The target is a helix-turn-helix domain-containing protein from Synechococcaceae, and the binder is a nanobody; residues are numbered sequentially along each chain as shown.

Target sequence: MVAGLSCLTPERVPSPGELLRTELERRGWSQSKLALLCGVSMTTVNRVISNRRGITPRLDAVLHRVLGSEPGYWLACNQRYRRSLGVRSAG
Starting nanobody: QVQLVESGGGLVQAGGSLRLSCAASGSTSGIIALGWYRQAPGKQRDFLAVINSGGNTDYADSVKGRFTISRDNAKNTAYLQMNSLKVEDTAVYYCAAYDLGVGLKQYWGQGTQVTVSS

A model of the two together, with the target as the first chain:
């Protein structure tokens, strides 16, 4: 998958949680497996998946190492998603 | 280089128990998790369980409640306690190590045979 391209679709900006869930489904990984490989809590993974927590630069770096994404991919998806939610404040 | 050596396999009657061990040696400082897989003749290698250095675990649904993974971090050794064994559990059991690196790197042991007879 080309980094960042799937989160730029013209129809709707997907959340980082949606993209991460899709990646786990593609791999056949449970959320628990992701958490243990990333060295983060199950709560952290669940909150990202449910869009209750964003992606920080630290978490992006961990996901890059575990999932093989390009550096900054998850962070960029998070930033674009948050901007799509806050468009009203720019006006 | 990481070397993984499994032990504890053998022949056991259905309903019985076995405990497998996986000792990791060599350049082990980058190992973040140890896991167990199995492969029956003519089938794909299937995930069973994984444990990280903090003790967090995950299991395949097929073995939850019957198999327990544990580890001794000082010895870089993982264990698989297998209870209530069924003939369907007959397979070669492989240890895997997950090492640091982009996309993670996996190392495999040579495997140990477990045969469950009725």
């Amino acid at each position: 998958m080309v980094a960042g391209l799937s989160c730029l679709t013209p129809e709707r900006v997907p959340s980082p949680g949606e993209l991460l869930r899709t990646e786990l489904e593609r791999r056949g990984w449970s959320q628990s497996k992701l958490a243990l490989l990333c060295g983060v809590s199950m709560t952290t993974v669940n909150r990202v998946i449910s869009n209750r927590r964003g992606i920080t630069p630290r978490l992006d770096a961990v996901l890059h190492r575990v999932l093989g994404s390009e550096p900054g991919y998850w962070l960029a998806c998070n930033q674009r998603y948050r901007r799509s939610l806050g468009v009203r404040s720019a006006g | 280089q990481v070397q993984l050596v499994e032990s504890g396999g053998g022949l056991v009657q259905a309903g019985g128990s076995l405990r497998l061990s996986c000792a990791a040696s060599g350049s082990t400082s980058g190992i973040i998790a140890l896991g167990w897989y199995r492969q029956a003749p003519g089938k794909q290698r299937d995930f069973l369980a994984v444990i990280n250095s903090g003790g967090n675990t995950d299991y395949a649904d097929s073995v939850k409640g019957r198999f327990t993974i544990s580890r001794d971090n000082a010895k870089n050794t993982a264990y698989l306690q297998m209870n209530s064994l069924k003939v369907e559990d007959t397979a070669v059991y492989y240890c895997a190590a997950y090492d640091l690196g982009v996309g993670l790197k996996q190392y495999w042991g040579q495997g140990t045979q477990v045969t469950v007879s009725s």

Every structure and every verdict on binding here is computed, with no experiment behind any of it.

The first design carries three mutations: Ile32Leu in CDR1, Asn52Ser in CDR2 and Gly103Arg in CDR3. What the old residues touch is unknown, because the model can't place the starting nanobody on the target with any certainty. Honestly, the triple mutant looks like a step backward in the predictions, so the start remains the current lead. The new residues can't be placed reliably either. Arginine does bring a positive charge that glycine lacks, but nothing here separates the three changes.

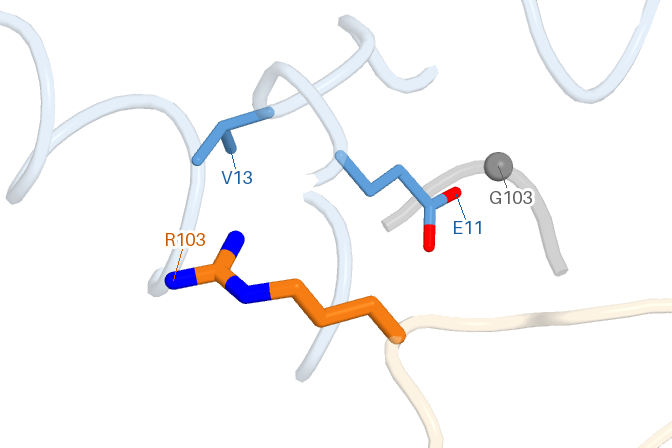
Gly103Arg, with the new side chain in orange, the old one in gray and target residues Glu11 and Val13 in blue; the old binder is laid onto the new pose. Dashes in these pictures mark polar contacts in a single prediction; the text counts only contacts that most of the models share.

Next comes a single CDR2 mutation, Asn56Ile, again with no reliable contacts for the old asparagine. If Asn56Ile goes ahead, the current lead is predicted to remain the better binder of the target, so the mutation is dropped. Ile56 has no dependable contacts. My guess is that a larger, greasy side chain doesn't suit a spot that held a polar one.

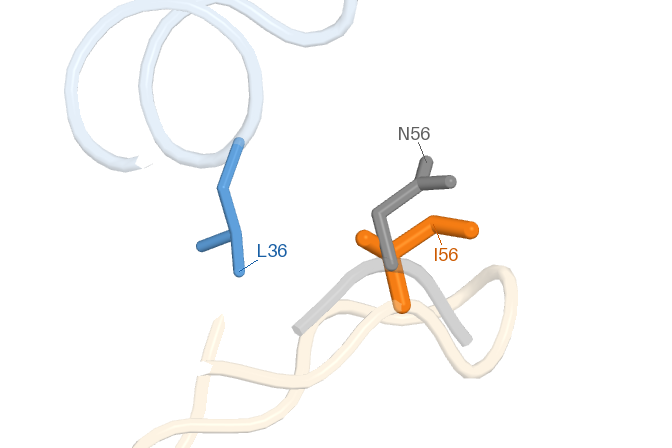
Asn56Ile in close-up, with target residue Leu36.

This design changes three CDR3 residues: Tyr98Ile, Gly103Ser and Leu104Lys. None of the originals has a contact we can trust. Predicted affinity for the set is a decline from the current lead, which stays unchanged. The new contacts are just as unclear. The set removes an aromatic ring and puts a charge where a greasy residue was; either could plausibly hurt, but the blame can't be divided.

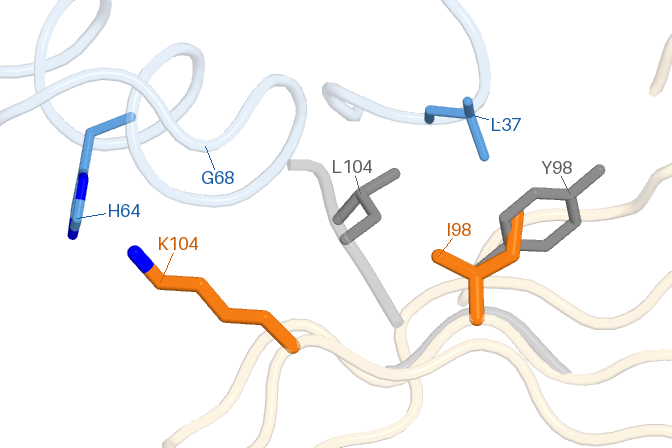
Leu104Lys and Tyr98Ile beside target residues Leu37, His64 and Gly68, with the old binder laid onto the new pose.

Val50Tyr, in CDR2, swaps a compact aliphatic residue for a big aromatic one. Val50's own contacts are still unreadable. The predicted effect on target engagement is a reduction relative to the current lead, so valine stays. Tyr50 gets no trustworthy placement, and the likeliest reason is simply its extra bulk.

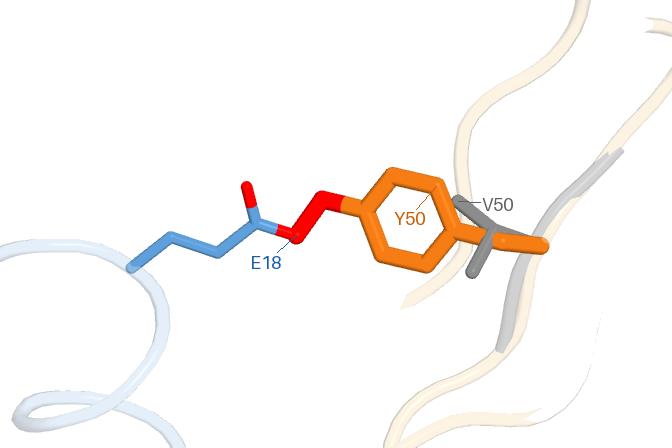
Val50Tyr with target residue Glu18, the old binder laid onto the new pose.

Another triple: Ile32Ala in CDR1, plus Val102Arg and Leu104Ile in CDR3. The old residues offer no reliable contacts to compare. Honestly, this mutant also looks like a step backward by prediction, and none of it is kept. The new contacts are no clearer. Trimming Ile32 and adding a charge at 102 are the more drastic changes, yet the result belongs to all three together.

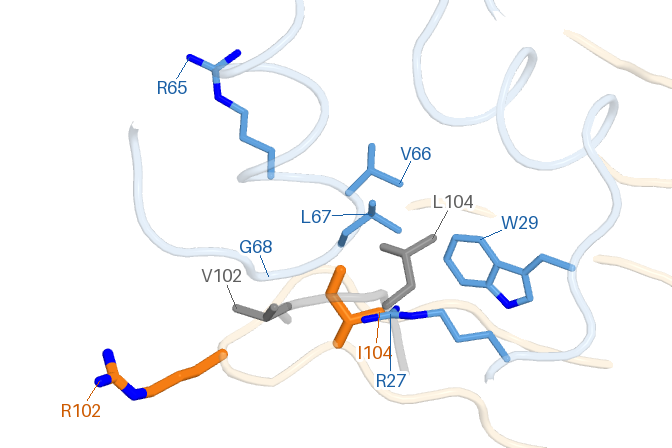
Leu104Ile and Val102Arg near target residues Arg27, Trp29, Arg65, Val66, Leu67 and Gly68, with the old binder laid onto the new pose.

Tyr98Phe is about as small as a CDR3 mutation gets: the ring stays and the hydroxyl goes. Tyr98's contacts remain uncertain at this stage. If Tyr98Phe goes ahead, the current lead should still be the better binder, as modelled, so tyrosine is retained. Phe98's contacts are uncertain too, but the hydroxyl is the only thing lost, which suggests its polarity matters.

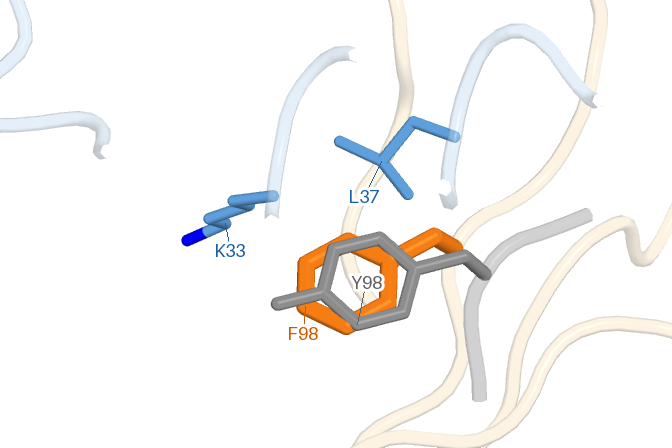
Tyr98Phe with target residues Lys33 and Leu37.

Asp58Trp, in CDR2, replaces a small acid with the largest aromatic side chain. There is no dependable contact for Asp58 yet. Predicted affinity: a decline from the current lead, which carries on without the mutation. Trp58 can't be placed confidently. Losing the negative charge and gaining so much bulk are both plausible reasons.

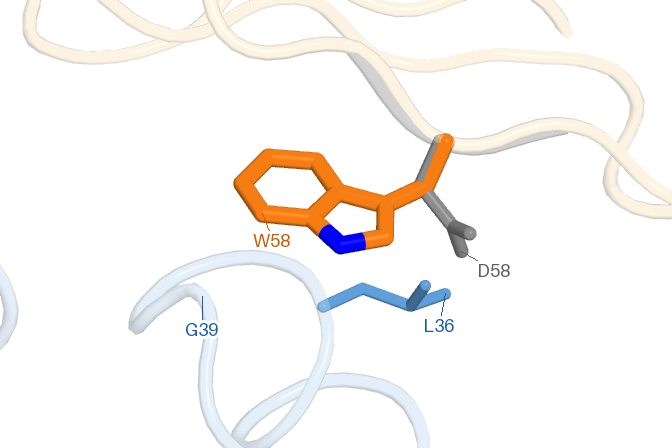
Asp58Trp with target residues Leu36 and Gly39, the old binder laid onto the new pose.

Leu104Val shortens a CDR3 side chain but keeps it aliphatic. Leu104's partners are still unclear. Predicted target engagement is comparable to the current lead, and with no gain to show, leucine stays. Val104's contacts are equally unclear. A fair inference is that this spot tolerates a slightly smaller greasy residue.

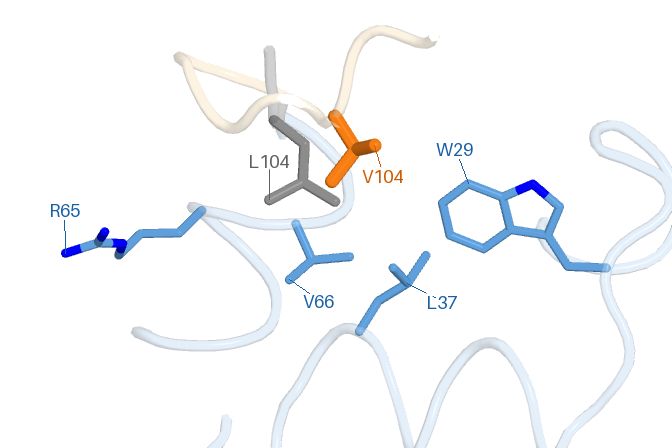
Leu104Val with target residues Trp29, Leu37, Arg65 and Val66.

Here Thr57Lys in CDR2 is combined with Tyr98Ile and Val102Leu in CDR3, all at positions without readable contacts. Honestly, the combination looks like a step backward on the computed evidence, and the lead is unchanged. The new residues are no easier to read. Tyr98Ile again discards an aromatic ring, though its share of the loss can't be isolated.

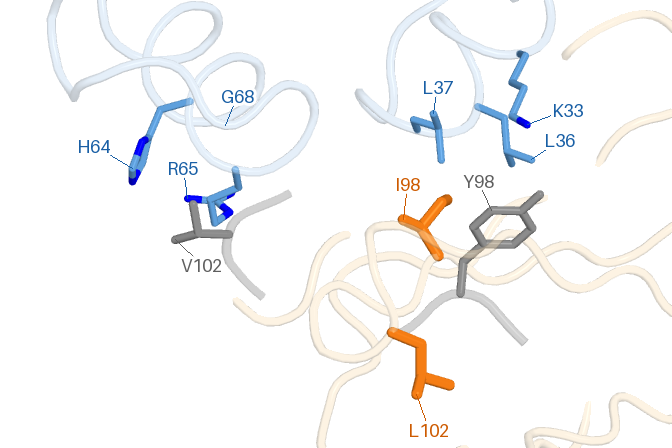
Tyr98Ile and Val102Leu with target residues Lys33, Leu36, Leu37, His64, Arg65 and Gly68.

Gly54Ala adds one methyl group in CDR2, at a glycine with no known contact. If Gly54Ala goes ahead, the current lead is predicted to be outperformed as a binder of the target, so Ala54 is carried forward. Ala54 itself has no lasting contact with the target, so the contacts don't explain the gain. What does change is that the binder's placement is now clear enough to read.

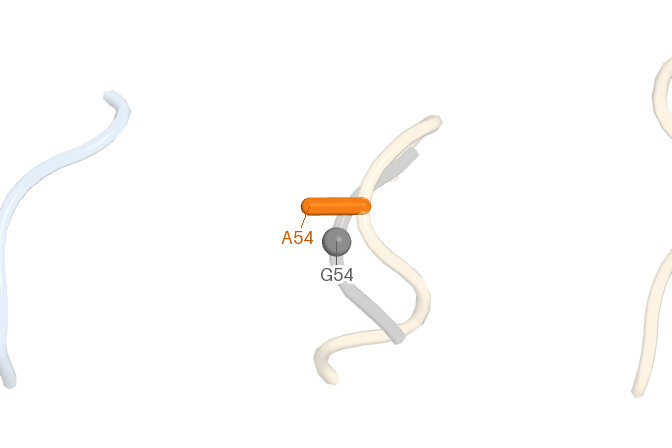
Gly54Ala in close-up, where no target residue is near enough to be drawn.

With contacts visible, the next design mutates Ala33Lys in CDR1 and Tyr98Trp and Leu104Asp in CDR3. In the lead, Ala33 lightly meets target Leu36 and Leu37. Tyr98 hydrogen-bonds to target Lys33 and packs against it and Leu37. Leu104 packs on Leu37 and Val66 and shares a backbone-to-backbone hydrogen bond with Arg65. Predicted affinity is a large decline from the current lead, so all three are rejected. Every one of those contacts becomes unreadable. Two new charges facing greasy leucine and valine probably contribute, but the trio can't be split.

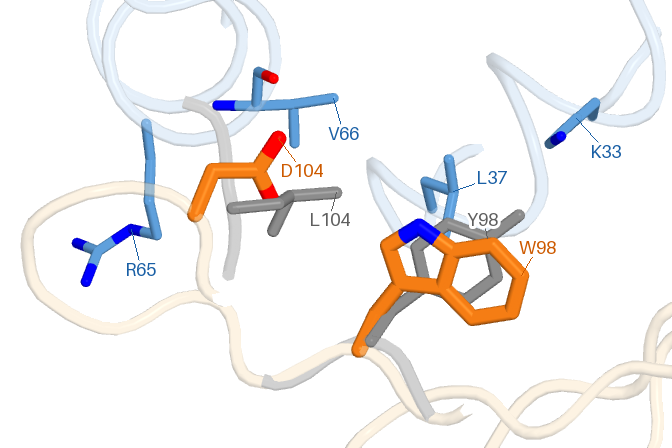
Leu104Asp and Tyr98Trp with target residues Lys33, Leu37, Arg65 and Val66, the variant laid onto the earlier design's pose.

Asn56Phe returns to CDR2, where Asn56 makes only slight contact with target Leu36. The predicted effect on engagement is a large reduction relative to the current lead, and asparagine stays. Phe56 has no reliable contact. As with isoleucine here, a large greasy side chain seems to be the problem.

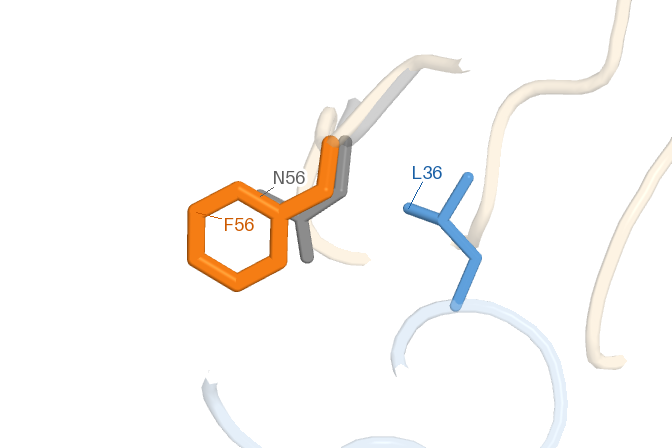
Asn56Phe with target residue Leu36.

This design combines three CDR3 mutations: Tyr98Glu, Leu100Phe and Val102Arg. Tyr98 has its hydrogen bond to target Lys33 and its packing on Lys33 and Leu37, Leu100 grazes Arg65, and Val102 packs on His64 and Gly68. Honestly, the mutant looks like a big step backward, as modelled, and the lead stands. No replacement has a contact worth trusting. Arg102 would bring positive charge close to target Arg65, a plausible handicap, but only one of three changes.

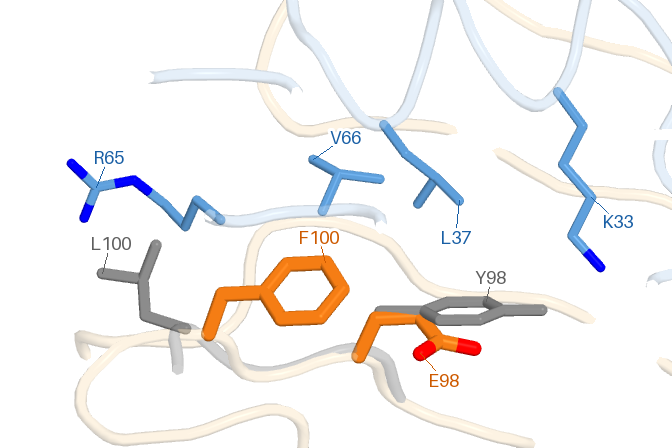
Tyr98Glu and Leu100Phe with target residues Lys33, Leu37, Arg65 and Val66, the variant laid onto the earlier design's pose.

Val102Gly strips away the side chain that packs on target His64 and Gly68. If Val102Gly goes ahead, the current lead is expected to be outperformed, so Gly102 joins Ala54 in the new lead. Gly102 only skims His64 and Arg65, but its neighbors shift. Leu100 now packs on Val66, Gly101 gains a backbone hydrogen bond to Arg65, and Leu104 trades Leu37 for Trp29. Gly103 loses its backbone bond with Arg65. Removing bulk probably lets the loop settle differently.

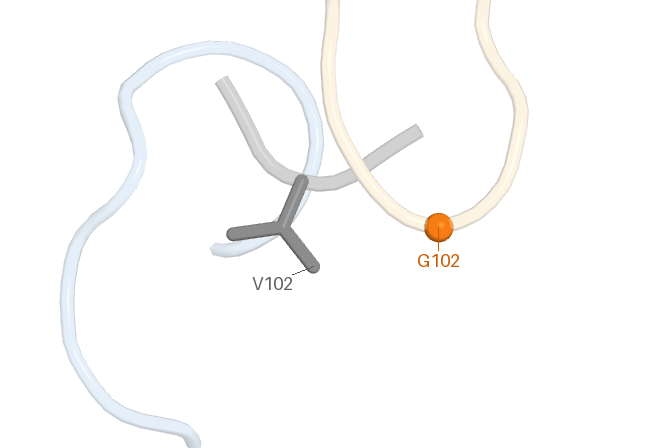
Val102Gly with the old binder laid onto the new pose, where no target residue is near enough to be drawn.

Asn56Ala trims the CDR2 residue that lightly touches target Leu36. Predicted affinity shows no real departure from the current lead, so the mutation isn't adopted here. Ala56 keeps the same light touch on Leu36, which suggests that asparagine's polar group does little at this spot.

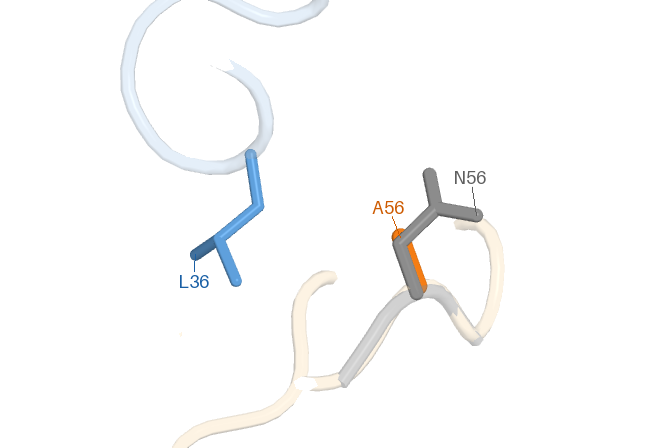
Asn56Ala with target residue Leu36.

Now Asn56Ala comes with Ile32Val in CDR1 and Gly103Tyr in CDR3. Ile32 packs on target Leu37, Asn56 lightly meets Leu36, and Gly103 just brushes Arg65. Predicted target engagement is much improved relative to the current lead, and all three mutations are carried forward. Tyr103 packs on His64, Arg65 and Gly68, and its side chain hydrogen-bonds to the backbone of Ser69. Val32 keeps only a light touch on Leu37, and Ala56 is as before. The backbone bond to Arg65 moves from Gly101 to Gly102. Tyrosine's ring and hydroxyl are the likely source of the gain, though Ile32Val isn't tested separately.

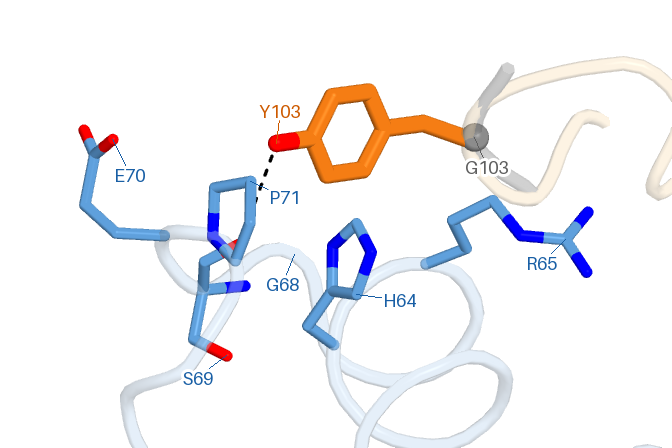
Gly103Tyr with target residues His64, Arg65, Gly68, Ser69, Glu70 and Pro71.

Leu100Phe is now tried alone. Leu100 packs on target Arg65 and Val66, and its backbone hydrogen-bonds to Arg65. Honestly, this mutant looks like a big step backward in the predictions, so leucine stays. Phe100 still packs on both residues, but its backbone bond is gone, as is Gly102's. Tyr103 loses its packing on Arg65 and its bond to Ser69. The bulkier ring probably disturbs the loop around it.

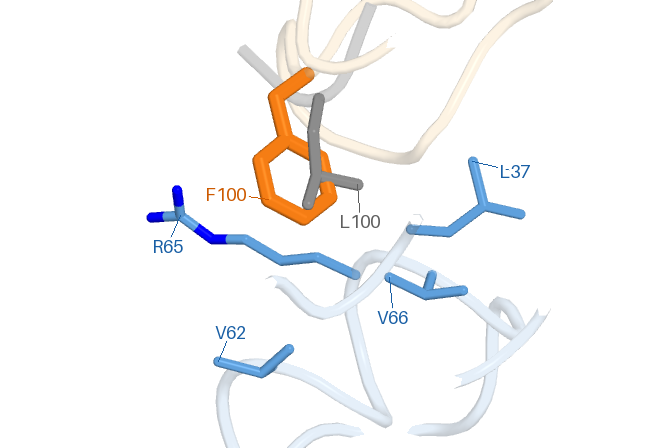
Leu100Phe with target residues Leu37, Val62, Arg65 and Val66.

The next design has Gly102Tyr, Tyr103Gly and Gln106Lys, all in CDR3. Gly102 supplies the backbone bond to target Arg65, Tyr103 the packing and the Ser69 bond, and Gln106 nothing lasting. If these go ahead, the current lead is predicted to remain much the better binder, so none is kept. The new contacts can't be read. Moving the tyrosine one place along doesn't preserve its role, although Gln106Lys may also contribute.

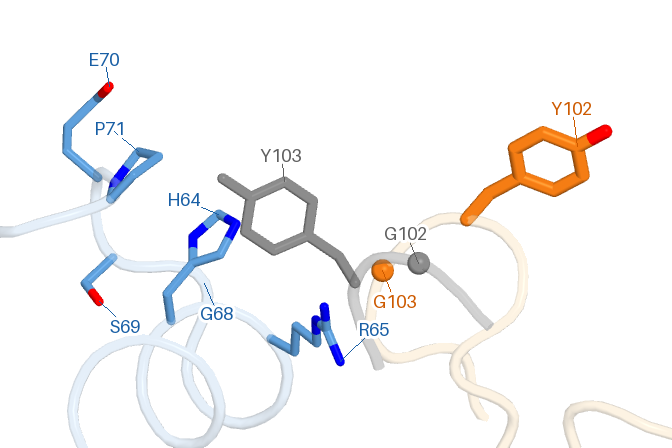
Tyr103Gly and Gly102Tyr with target residues His64, Arg65, Gly68, Ser69, Glu70 and Pro71.

Asn52Val, in CDR2, replaces a side chain that packs on target Leu36 and hydrogen-bonds to its backbone. Predicted affinity is a large decline from the current lead, and asparagine stays. Val52 has no reliable contact. Valine's side chain can't hydrogen-bond, which is the likely reason.

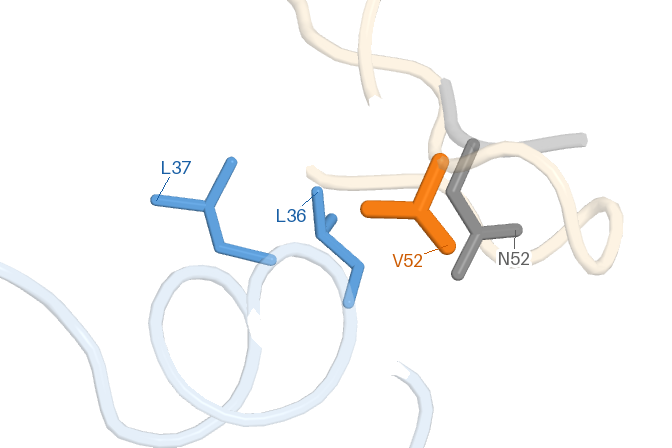
Asn52Val with target residues Leu36 and Leu37, the variant laid onto the earlier design's pose.

So the best design overall is the start plus Ile32Val, Gly54Ala, Asn56Ala, Val102Gly and Gly103Tyr. It is predicted to be far better than the start, with a confidently modelled interface.

Final nanobody: QVQLVESGGGLVQAGGSLRLSCAASGSTSGIVALGWYRQAPGKQRDFLAVINSAGATDYADSVKGRFTISRDNAKNTAYLQMNSLKVEDTAVYYCAAYDLGGYLKQYWGQGTQVTVSS

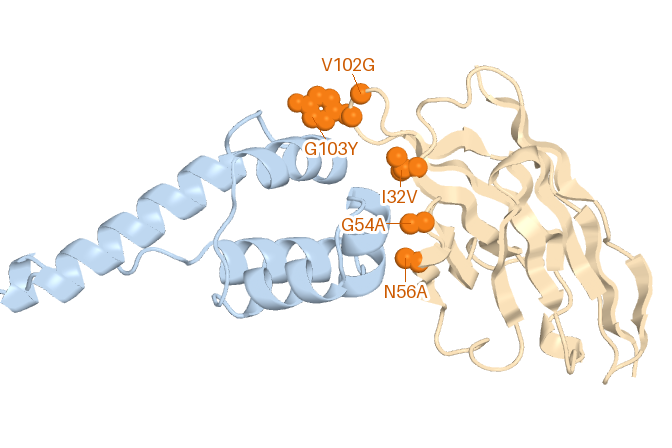
The whole final complex, with the target in pale blue, the binder in pale orange and the side chains that differ from the start as orange spheres.

What does this target want? The predictions favor a CDR3 that covers target Trp29, Lys33, Leu37 and the stretch from His64 to Ser69. Position 98 wants tyrosine: even phenylalanine is predicted to be worse. Position 100 wants leucine, not phenylalanine. Position 102 favors glycine; the larger residues there appear only in losing combinations. Position 103 favors tyrosine, with the caveat that it arrived alongside other changes. Position 104 wants an aliphatic residue, with leucine and valine about equal, while lysine and aspartate appear only in losing sets.

In CDR2, keep Asn52 for its hydrogen bond to Leu36's backbone, and compact Val50, which packs on Leu36. Keep Asp58 too, which hydrogen-bonds to target Ser30 and packs on Ser32. Position 56 accepts asparagine or alanine but not big greasy residues. Ala54 helps for reasons the contacts don't show. In CDR1, valine at 32 is compatible with the best design, but its own effect is unproven.

Above all, the predictions advise against adding charge or bulk where a small or greasy residue already fits.